Designing a nanobody against a nitrogen fixation protein

The target is a nitrogen fixation protein from a Rhodocyclaceae bacterium.

Target sequence: MTRVAIATQGFSQVSRHAGRAREWIVAELAGEGEAFSFVRITLAAEEILHLATEDKPHPLDGVELFVAGSAGEGFVRHMARRGAEVVLTGETDPQRVCELLSSARALPEPGFDPTRVLCRIRDLFSRH

Starting nanobody, numbered sequentially along its chain: QVQLVESGGGLVQAGGSLRLSCAASGITVSDYAMGWYRQAPGKERELVAGIGRIFGNTYYADSVKGRFTISRDNAKNTVYLQMNSLKPEDTAVYYCAANKRGFGGYDYWGQGTQVTVSS

The two are predicted to dock like this:
């Protein structure tokens, strides 16, 4: 059994702000190909992971894997100190994240943004 | 009984390399998130590098990024810390640690191995 927490906005979209996210989907993954269950957890403002301390029980205690669209180095460091792994994904659907994890499939990586590359090329030649 | 036994420490000149090993018994390292901590005299213990149980994603403290590499050999039930470009500030006792509880803390600790980097 592996406990996974997915940072979300409104439980419908994977969040890019894991440390300040209040709305979490927590999934219990029983094994490859097995059915999974999940719950929706809303953290109080003082319970966001940015503010969490080791001296109090936390709603996300026992989570082994944190999933988000992005995370700062401070968040990754905090999770590592607490014994948890962080993975970043370009997948925006939290239910799809659970499905991919439950089938032992790789999550989509955060996407390369080709429009940013094109904008940079255009900027180099912006003097037309 | 769980044992984590560190080895590979010693005296090395600045700019040199060392490879630390953490041999585990009583647990299977692939079932645990594994970490290397260090503690210099008069300082608090700090997490230097970690490797996750599920995807093997790694973490490094800013002070060692690009110089240290954590790895795991499941067949040998051993975790490694490759330390390159060593600096005097890397001088510390290095501890291997294992976590099964998830978000919370580390459950098992080794006795430590001394690393001393001279200028």
């Amino acid at each position: 059994m592996t406990r996974v927490a997915i940072a979300t906005q409104g439980f419908s979209q994977v969040s890019r702000h894991a440390g300040r996210a209040r709305e979490w989907i927590v999934a219990e993954l029983a094994g490859e190909g097995e059915a999974f269950s999940f719950v929706r957890i809303t953290l109080a403002a003082e319970e966001i992971l940015h503010l969490a301390t080791e001296d109090k029980p936390h709603p996300l205690d026992g989570v082994e894997l944190f999933v988000a669209g992005s995370a700062g180095e401070g968040f990754v460091r905090h999770m590592a100190r607490r014994g948890a792994e962080v993975v970043l994904t370009g997948e925006t659907d939290p239910q799809r994240v659970c499905e991919l994890l439950s089938s032992a499939r790789a999550l989509p990586e955060p996407g390369f943004d080709p429009t940013r590359v094109l904008c940079r090329i255009r900027d180099l030649f912006s003097r037309h | 009984q769980v044992q984590l036994v560190e080895s590979g420490g010693g005296l090395v000149q600045a700019g040199g390399s060392l490879r630390l090993s953490c041999a585990a018994s009583g647990i299977t390292v692939s079932d645990y998130a594994m970490g290397w901590y260090r503690q210099a005299p008069g300082k608090e213990r700090e997490l230097v590098a970690g490797i996750g149980r599920i995807f093997g994603n790694t973490y490094y403290a800013d002070s060692v990024k690009g110089r240290f590499t954590i790895s795991r050999d499941n067949a040998k039930n051993t975790v490694y810390l490759q330390m390159n470009s060593l600096k005097p500030e890397d001088t510390a006792v290095y501890y291997c640690a294992a976590n099964k509880r998830g978000f919370g803390g580390y459950d098992y600790w080794g006795q430590g191995t001394q690393v001393t980097v001279s200028s």

All structures and outcomes here are computed predictions, untested by experiment.

Looking at F103L, the predicted binding verdict is neutral. In the binder's CDR3, leucine keeps phenylalanine's contacts with target F66 and M79 and its backbone hydrogen bonds to target G62 and V63. It loses target L49 and H58 but reaches L60, apparently an even trade. The starting design remains the current lead.

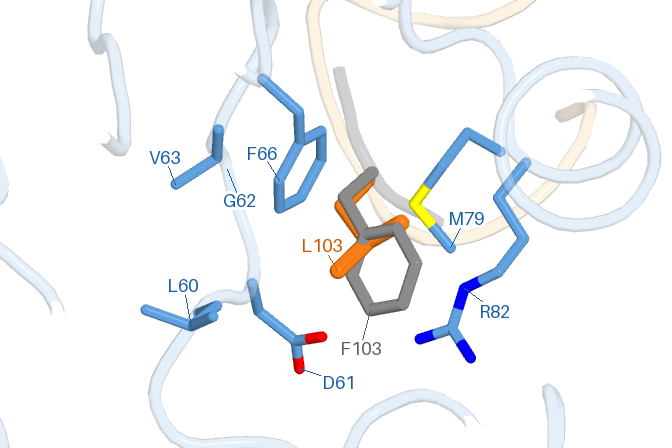
F103L, with the old side chain in gray, the new one in orange, and target residues including L60, F66 and M79 in blue. Each close-up shows one of several predicted models, with close polar atoms joined by dashes; the description keeps to bonds found in a majority of the models.

With I54T in CDR2, the binder is predicted to hold the target more loosely. The backbone still bonds to target E85, but the smaller, polar threonine loses isoleucine's packing against target E64 and L65, suggesting that nonpolar contact matters here. The mutation is dropped.

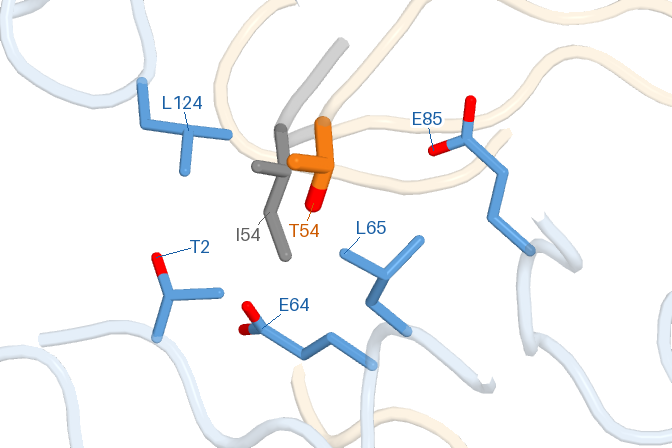
I54T near target T2, E64, L65 and E85.

Predicted affinity after R101G: improved. Both residues at this CDR3 position only graze the target loop around G62. Elsewhere, binder F55 gains contact with target R105, and binder K65 loses its salt bridge to target E73. These contacts do not clearly explain the gain, though glycine may let CDR3 settle more easily. This candidate becomes the current lead.

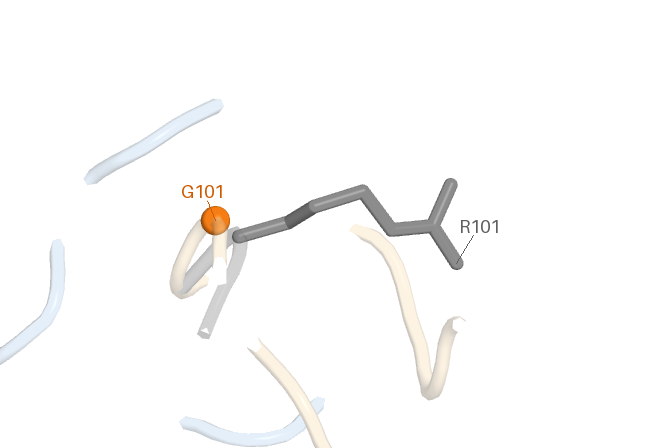
R101G, with no target residue close enough to be drawn.

For F55I/G56P/G102S/Y106D, the predicted verdict is strongly unfavorable. The binder takes a different pose, its positions 55 and 56 lose their backbone bonds to target E85, and its position 106 leaves the target. Proline has no backbone NH to donate, which may contribute, but no single mutation can be blamed. None is kept.

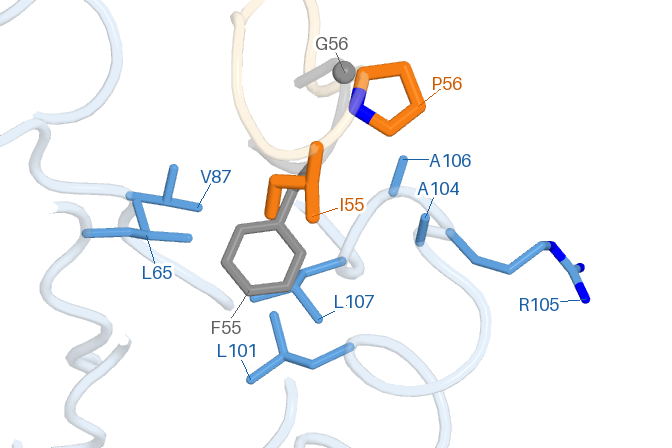
F55I and G56P near target L65, V87, L101 and R105, with the old binder laid onto the new pose.

Once F103L is added to the lead carrying R101G, the modelled binding is looser. Here phenylalanine already reaches target L60, so leucine gives up packing against target L49, H58 and V63 without finding a new partner. That may be why a formerly neutral mutation now has a cost. The lead stands.

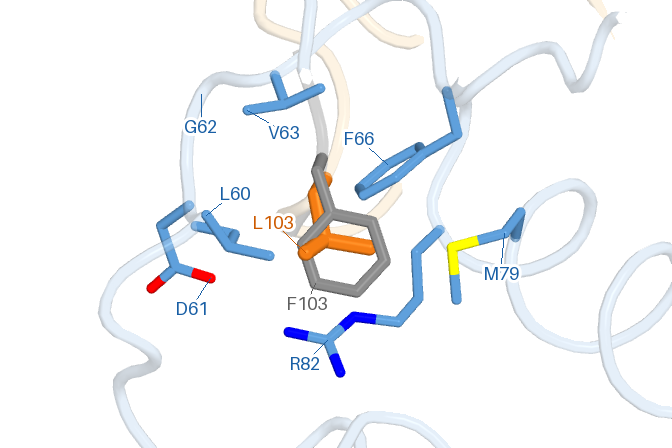
F103L among target L60, V63, F66, M79 and R82.

Computed affinity after F103L/D107F: improved. In CDR3, aspartate 107 has no stable contact, whereas phenylalanine lies against target R82, as aromatic rings often do with arginine. Binder A33 also meets target G83, although binder N99, G104 and G105 lose hydrogen bonds to the backbone of target R82. Since F103L alone hurts this same lead, the gain points to D107F. Both mutations carry forward.

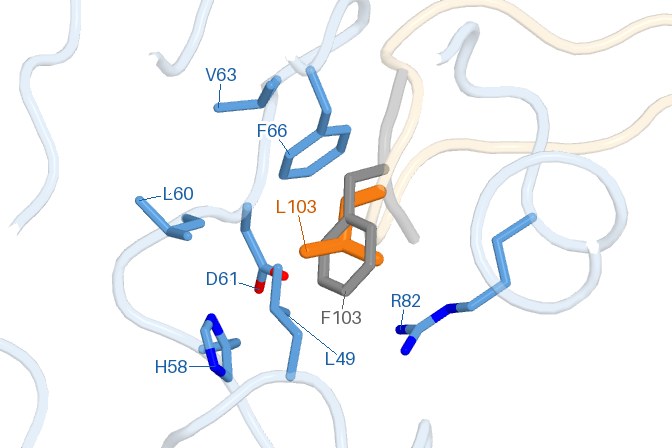
F103L beside target L49, H58, L60 and F66.

Looking at G52S, the modelled verdict is strongly unfavorable. This CDR2 glycine only brushes target E85, while serine presses against it and adds a hydrogen bond. However, binder A33, F55 and Y59 lose contact with target G83, L101 and R77, respectively. Even a small side chain seems to crowd this spot, costing more than its new bond repays. Glycine stays.

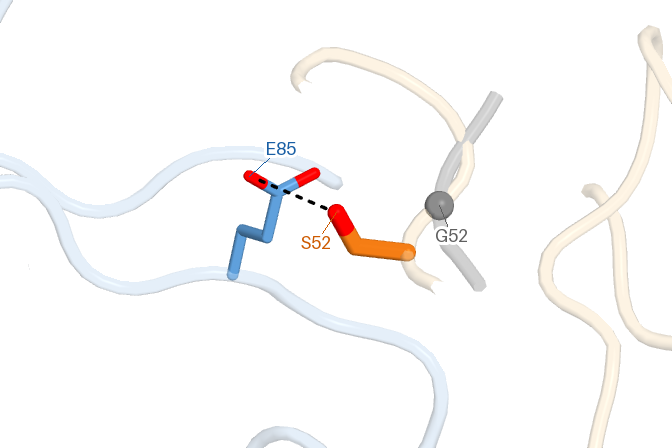
G52S next to target E85.

With V29I/A33Y/I54V/F55V, the binder is expected to bind more tightly. In CDR1, tyrosine 33 extends alanine's contact with target G83 across A80, A84 and E85, while position 29 stays off the interface. In CDR2, V54 preserves isoleucine's contacts, V55 narrows its packing to target L65, and N57 gains a bond to the backbone of target V86. The tyrosine is a plausible contributor, but its effect is not isolated. This candidate becomes the current lead.

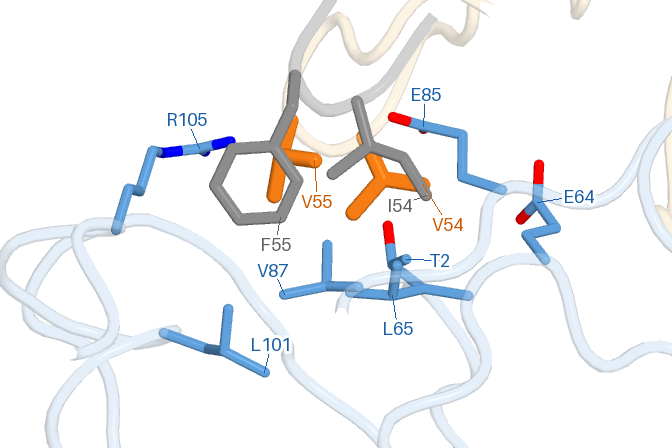
I54V and F55V with target T2, E64, L65, E85 and V87.

Predicted affinity after N57M/G102V: reduced. Methionine in CDR2 lies against target E85 and V87 but cannot replace asparagine's bond to the V86 backbone. Valine in CDR3 makes little contact, and neighboring binder L103 loses its packing with target L60 and its bond to G62. Either mutation could be responsible, and both are dropped.

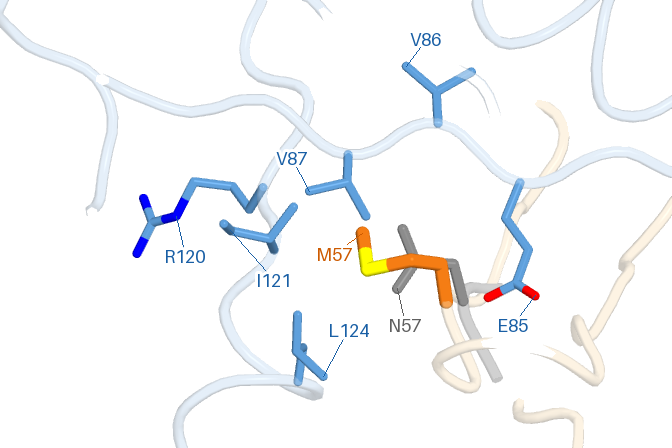
N57M alongside target E85, V86 and V87.

For G102S/L103F, the computed verdict is unfavorable. Serine gains a backbone bond to target R82, but the restored phenylalanine touches only that arginine, leaving the hydrophobic patch of target L60, F66 and M79. Binder F107 loses its contact too. Phenylalanine fits the patch in earlier designs with G102, so serine may be redirecting the loop. The lead is unchanged.

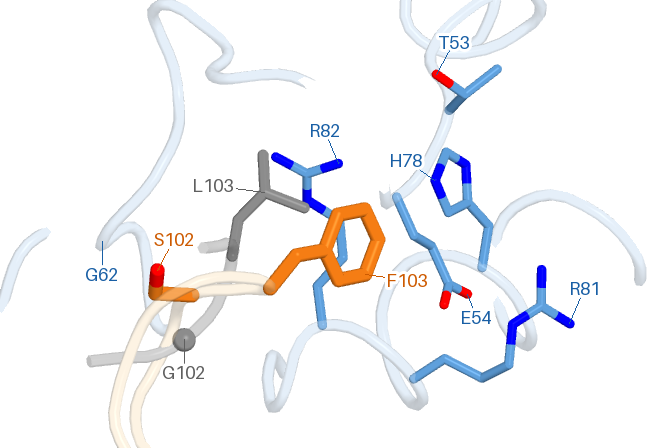
L103F and G102S near target G62, H78, R81 and R82, with the old binder laid onto the new pose.

Once G102P is introduced, the binder is predicted to bind far more loosely. Proline rests against target D61 and G62, where glycine has only glancing contacts nearby. Yet binder L103 loses target L60 and its bond to G62, and binder framework residue Y37 loses its bond to target R81. The loop probably needs a backbone shape that glycine permits, and glycine is retained.

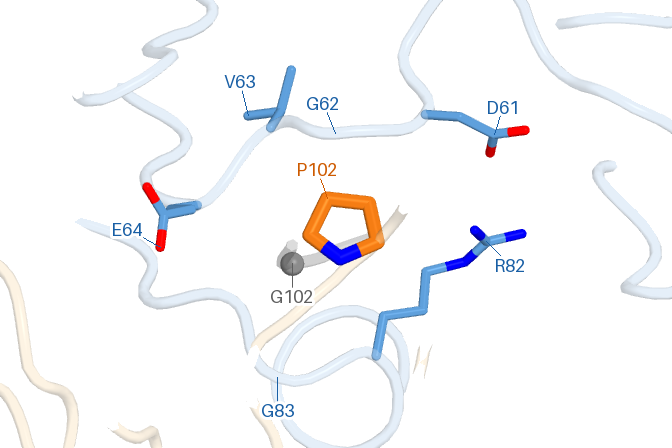
G102P with target D61, G62, V63 and R82.

Modelled affinity after Y33F/Y59V/G101N/G102Y: sharply reduced. Binder F33 keeps tyrosine's contacts and N101 hardly engages, but V59 loses target A80. The pose shifts, and binder Y102 meets target F66 and M79 in the patch used by binder L103, which loses target L60. Crowding there is one possible cause among these mutations, and all are discarded.

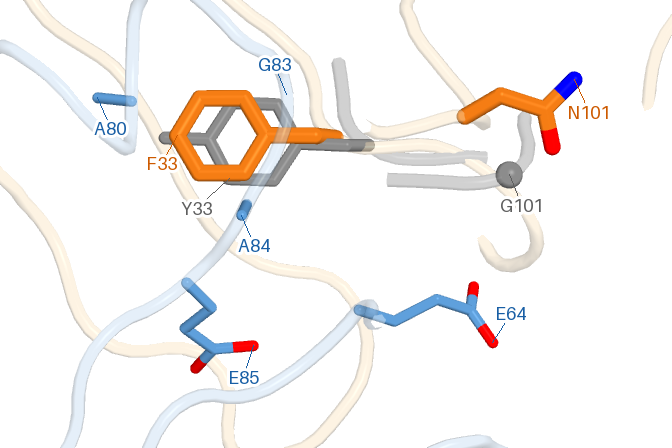
Y33F and G101N with target E64, A80, G83, A84 and E85.

Looking at F107Y, the predicted verdict is neutral. Packing against target R82 gives way to a hydrogen bond with the backbone of target R81, and binder L103 gains a backbone bond to target R82. Either aromatic residue appears to suit this site. The current lead keeps phenylalanine.

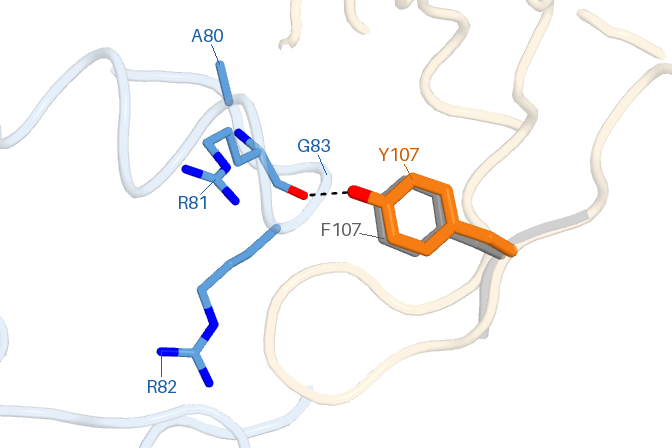
F107Y beside target A80, R81, R82 and G83.

With Y33F/R53Q/N99D/L103I, the computed binding is far looser. Neutral glutamine replaces the CDR2 salt bridge to target E64 with a hydrogen bond, binder F33 loses target E85, and binder D99 adds a bond to target G83. In the shifted pose, binder I103 leaves the hydrophobic patch for the largely polar target stretch from E54 to P57. Losing the charge pair and the nonpolar burial could both matter. The candidate is set aside.

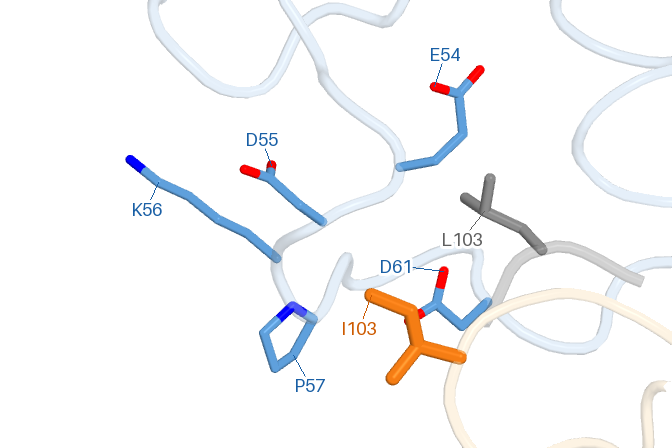
L103I near target E54, D55, K56, P57 and D61, with the old binder laid onto the new pose.

Expected affinity after Y33M/G101I: greatly reduced. Methionine lacks tyrosine's contact with target E85, isoleucine skims the target much as glycine does, and binder V54 loses target E64. These modest changes do not account for so large a drop, although a branched residue might strain CDR3. Neither mutation is kept.

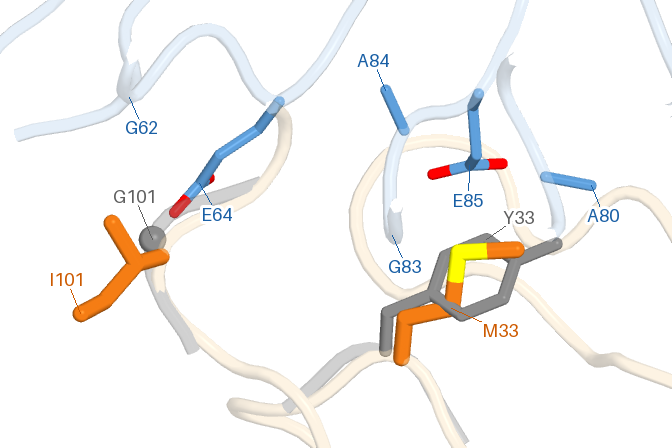
Y33M and G101I with target G62, E64, A80 and E85.

For Y59R in CDR2, the modelled verdict is unfavorable. Arginine keeps tyrosine's contacts with target V76 and A80 but loses R77, perhaps through repulsion between like charges. Binder N57 also loses its bond to target V86, and gains such as a salt bridge from binder D62 to target R77 apparently do not compensate. Tyrosine stays.

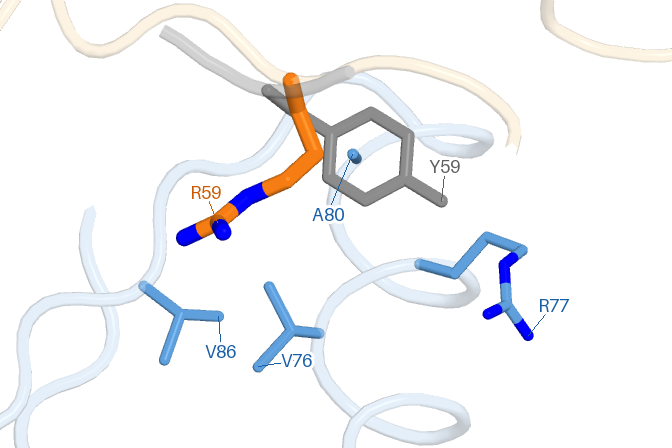
Y59R near target V76, R77, A80 and V86.

Once Y33D/N99S/G101P/L103N is introduced, the binder is predicted to bind far more loosely. No reliable pose emerges, so the new contacts are unknown. Polar residues replace binder Y33 and L103, both of which pack broadly in the lead, and proline stiffens CDR3, but these are only possible causes. The lead is retained.

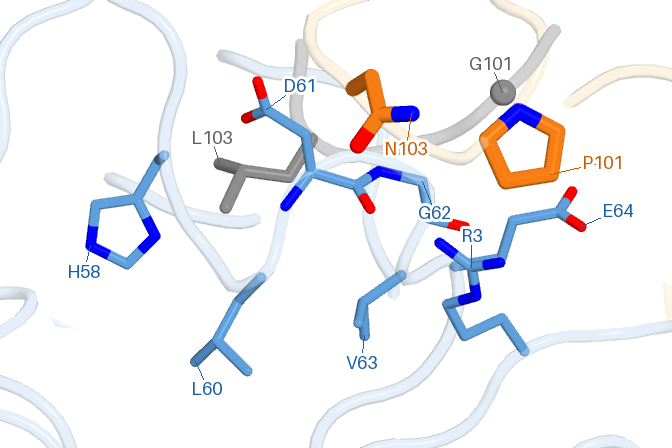
L103N and G101P near target L60, D61, G62 and V63, with the variant laid onto the earlier design's pose.

The best design overall carries V29I/A33Y/I54V/F55V/R101G/F103L/D107F. It is predicted to bind far better than the starting nanobody, and its interface is modelled with confidence.

Final sequence: QVQLVESGGGLVQAGGSLRLSCAASGITISDYYMGWYRQAPGKERELVAGIGRVVGNTYYADSVKGRFTISRDNAKNTVYLQMNSLKPEDTAVYYCAANKGGLGGYFYWGQGTQVTVSS

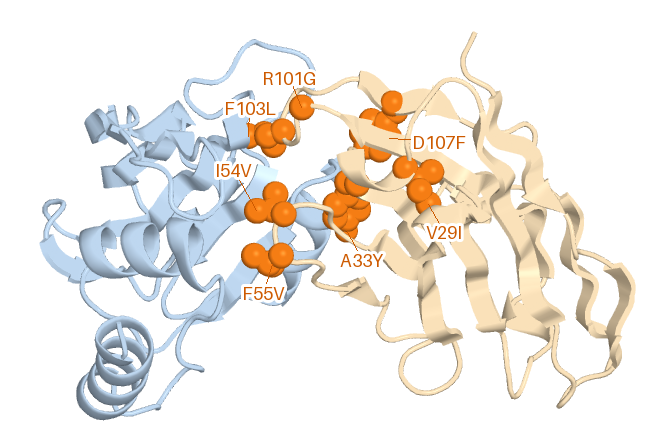
The final complex, with the target in pale blue, the binder in pale orange, and side chains that differ from the start as orange spheres.

The predictions favor a binder whose CDR2 backbone, from 53 to 57, hydrogen bonds to target E85. Around it, they favor binder R53 paired with target E64, a nonpolar isoleucine or valine at 54 against target L65, and N57 reaching the backbone of target V86. In CDR3, they favor leucine or phenylalanine at 103, depending on the other mutations, seated against target L60, F66 and M79. Aromatic binder residues cover the target helix and the loop after it: Y59 at target R77, phenylalanine or tyrosine at 107 near target R81 and R82, and Y33 across target A80, G83, A84 and E85.

The predictions also favor glycine at binder positions 52, 101 and 102, despite its scant contact. Every candidate replacing one of these glycines fares worse, though often alongside other mutations. They disfavor polar threonine at 54, arginine at 59, and changes that pull binder residue 103 from its hydrophobic patch, even when new hydrogen bonds form along the way.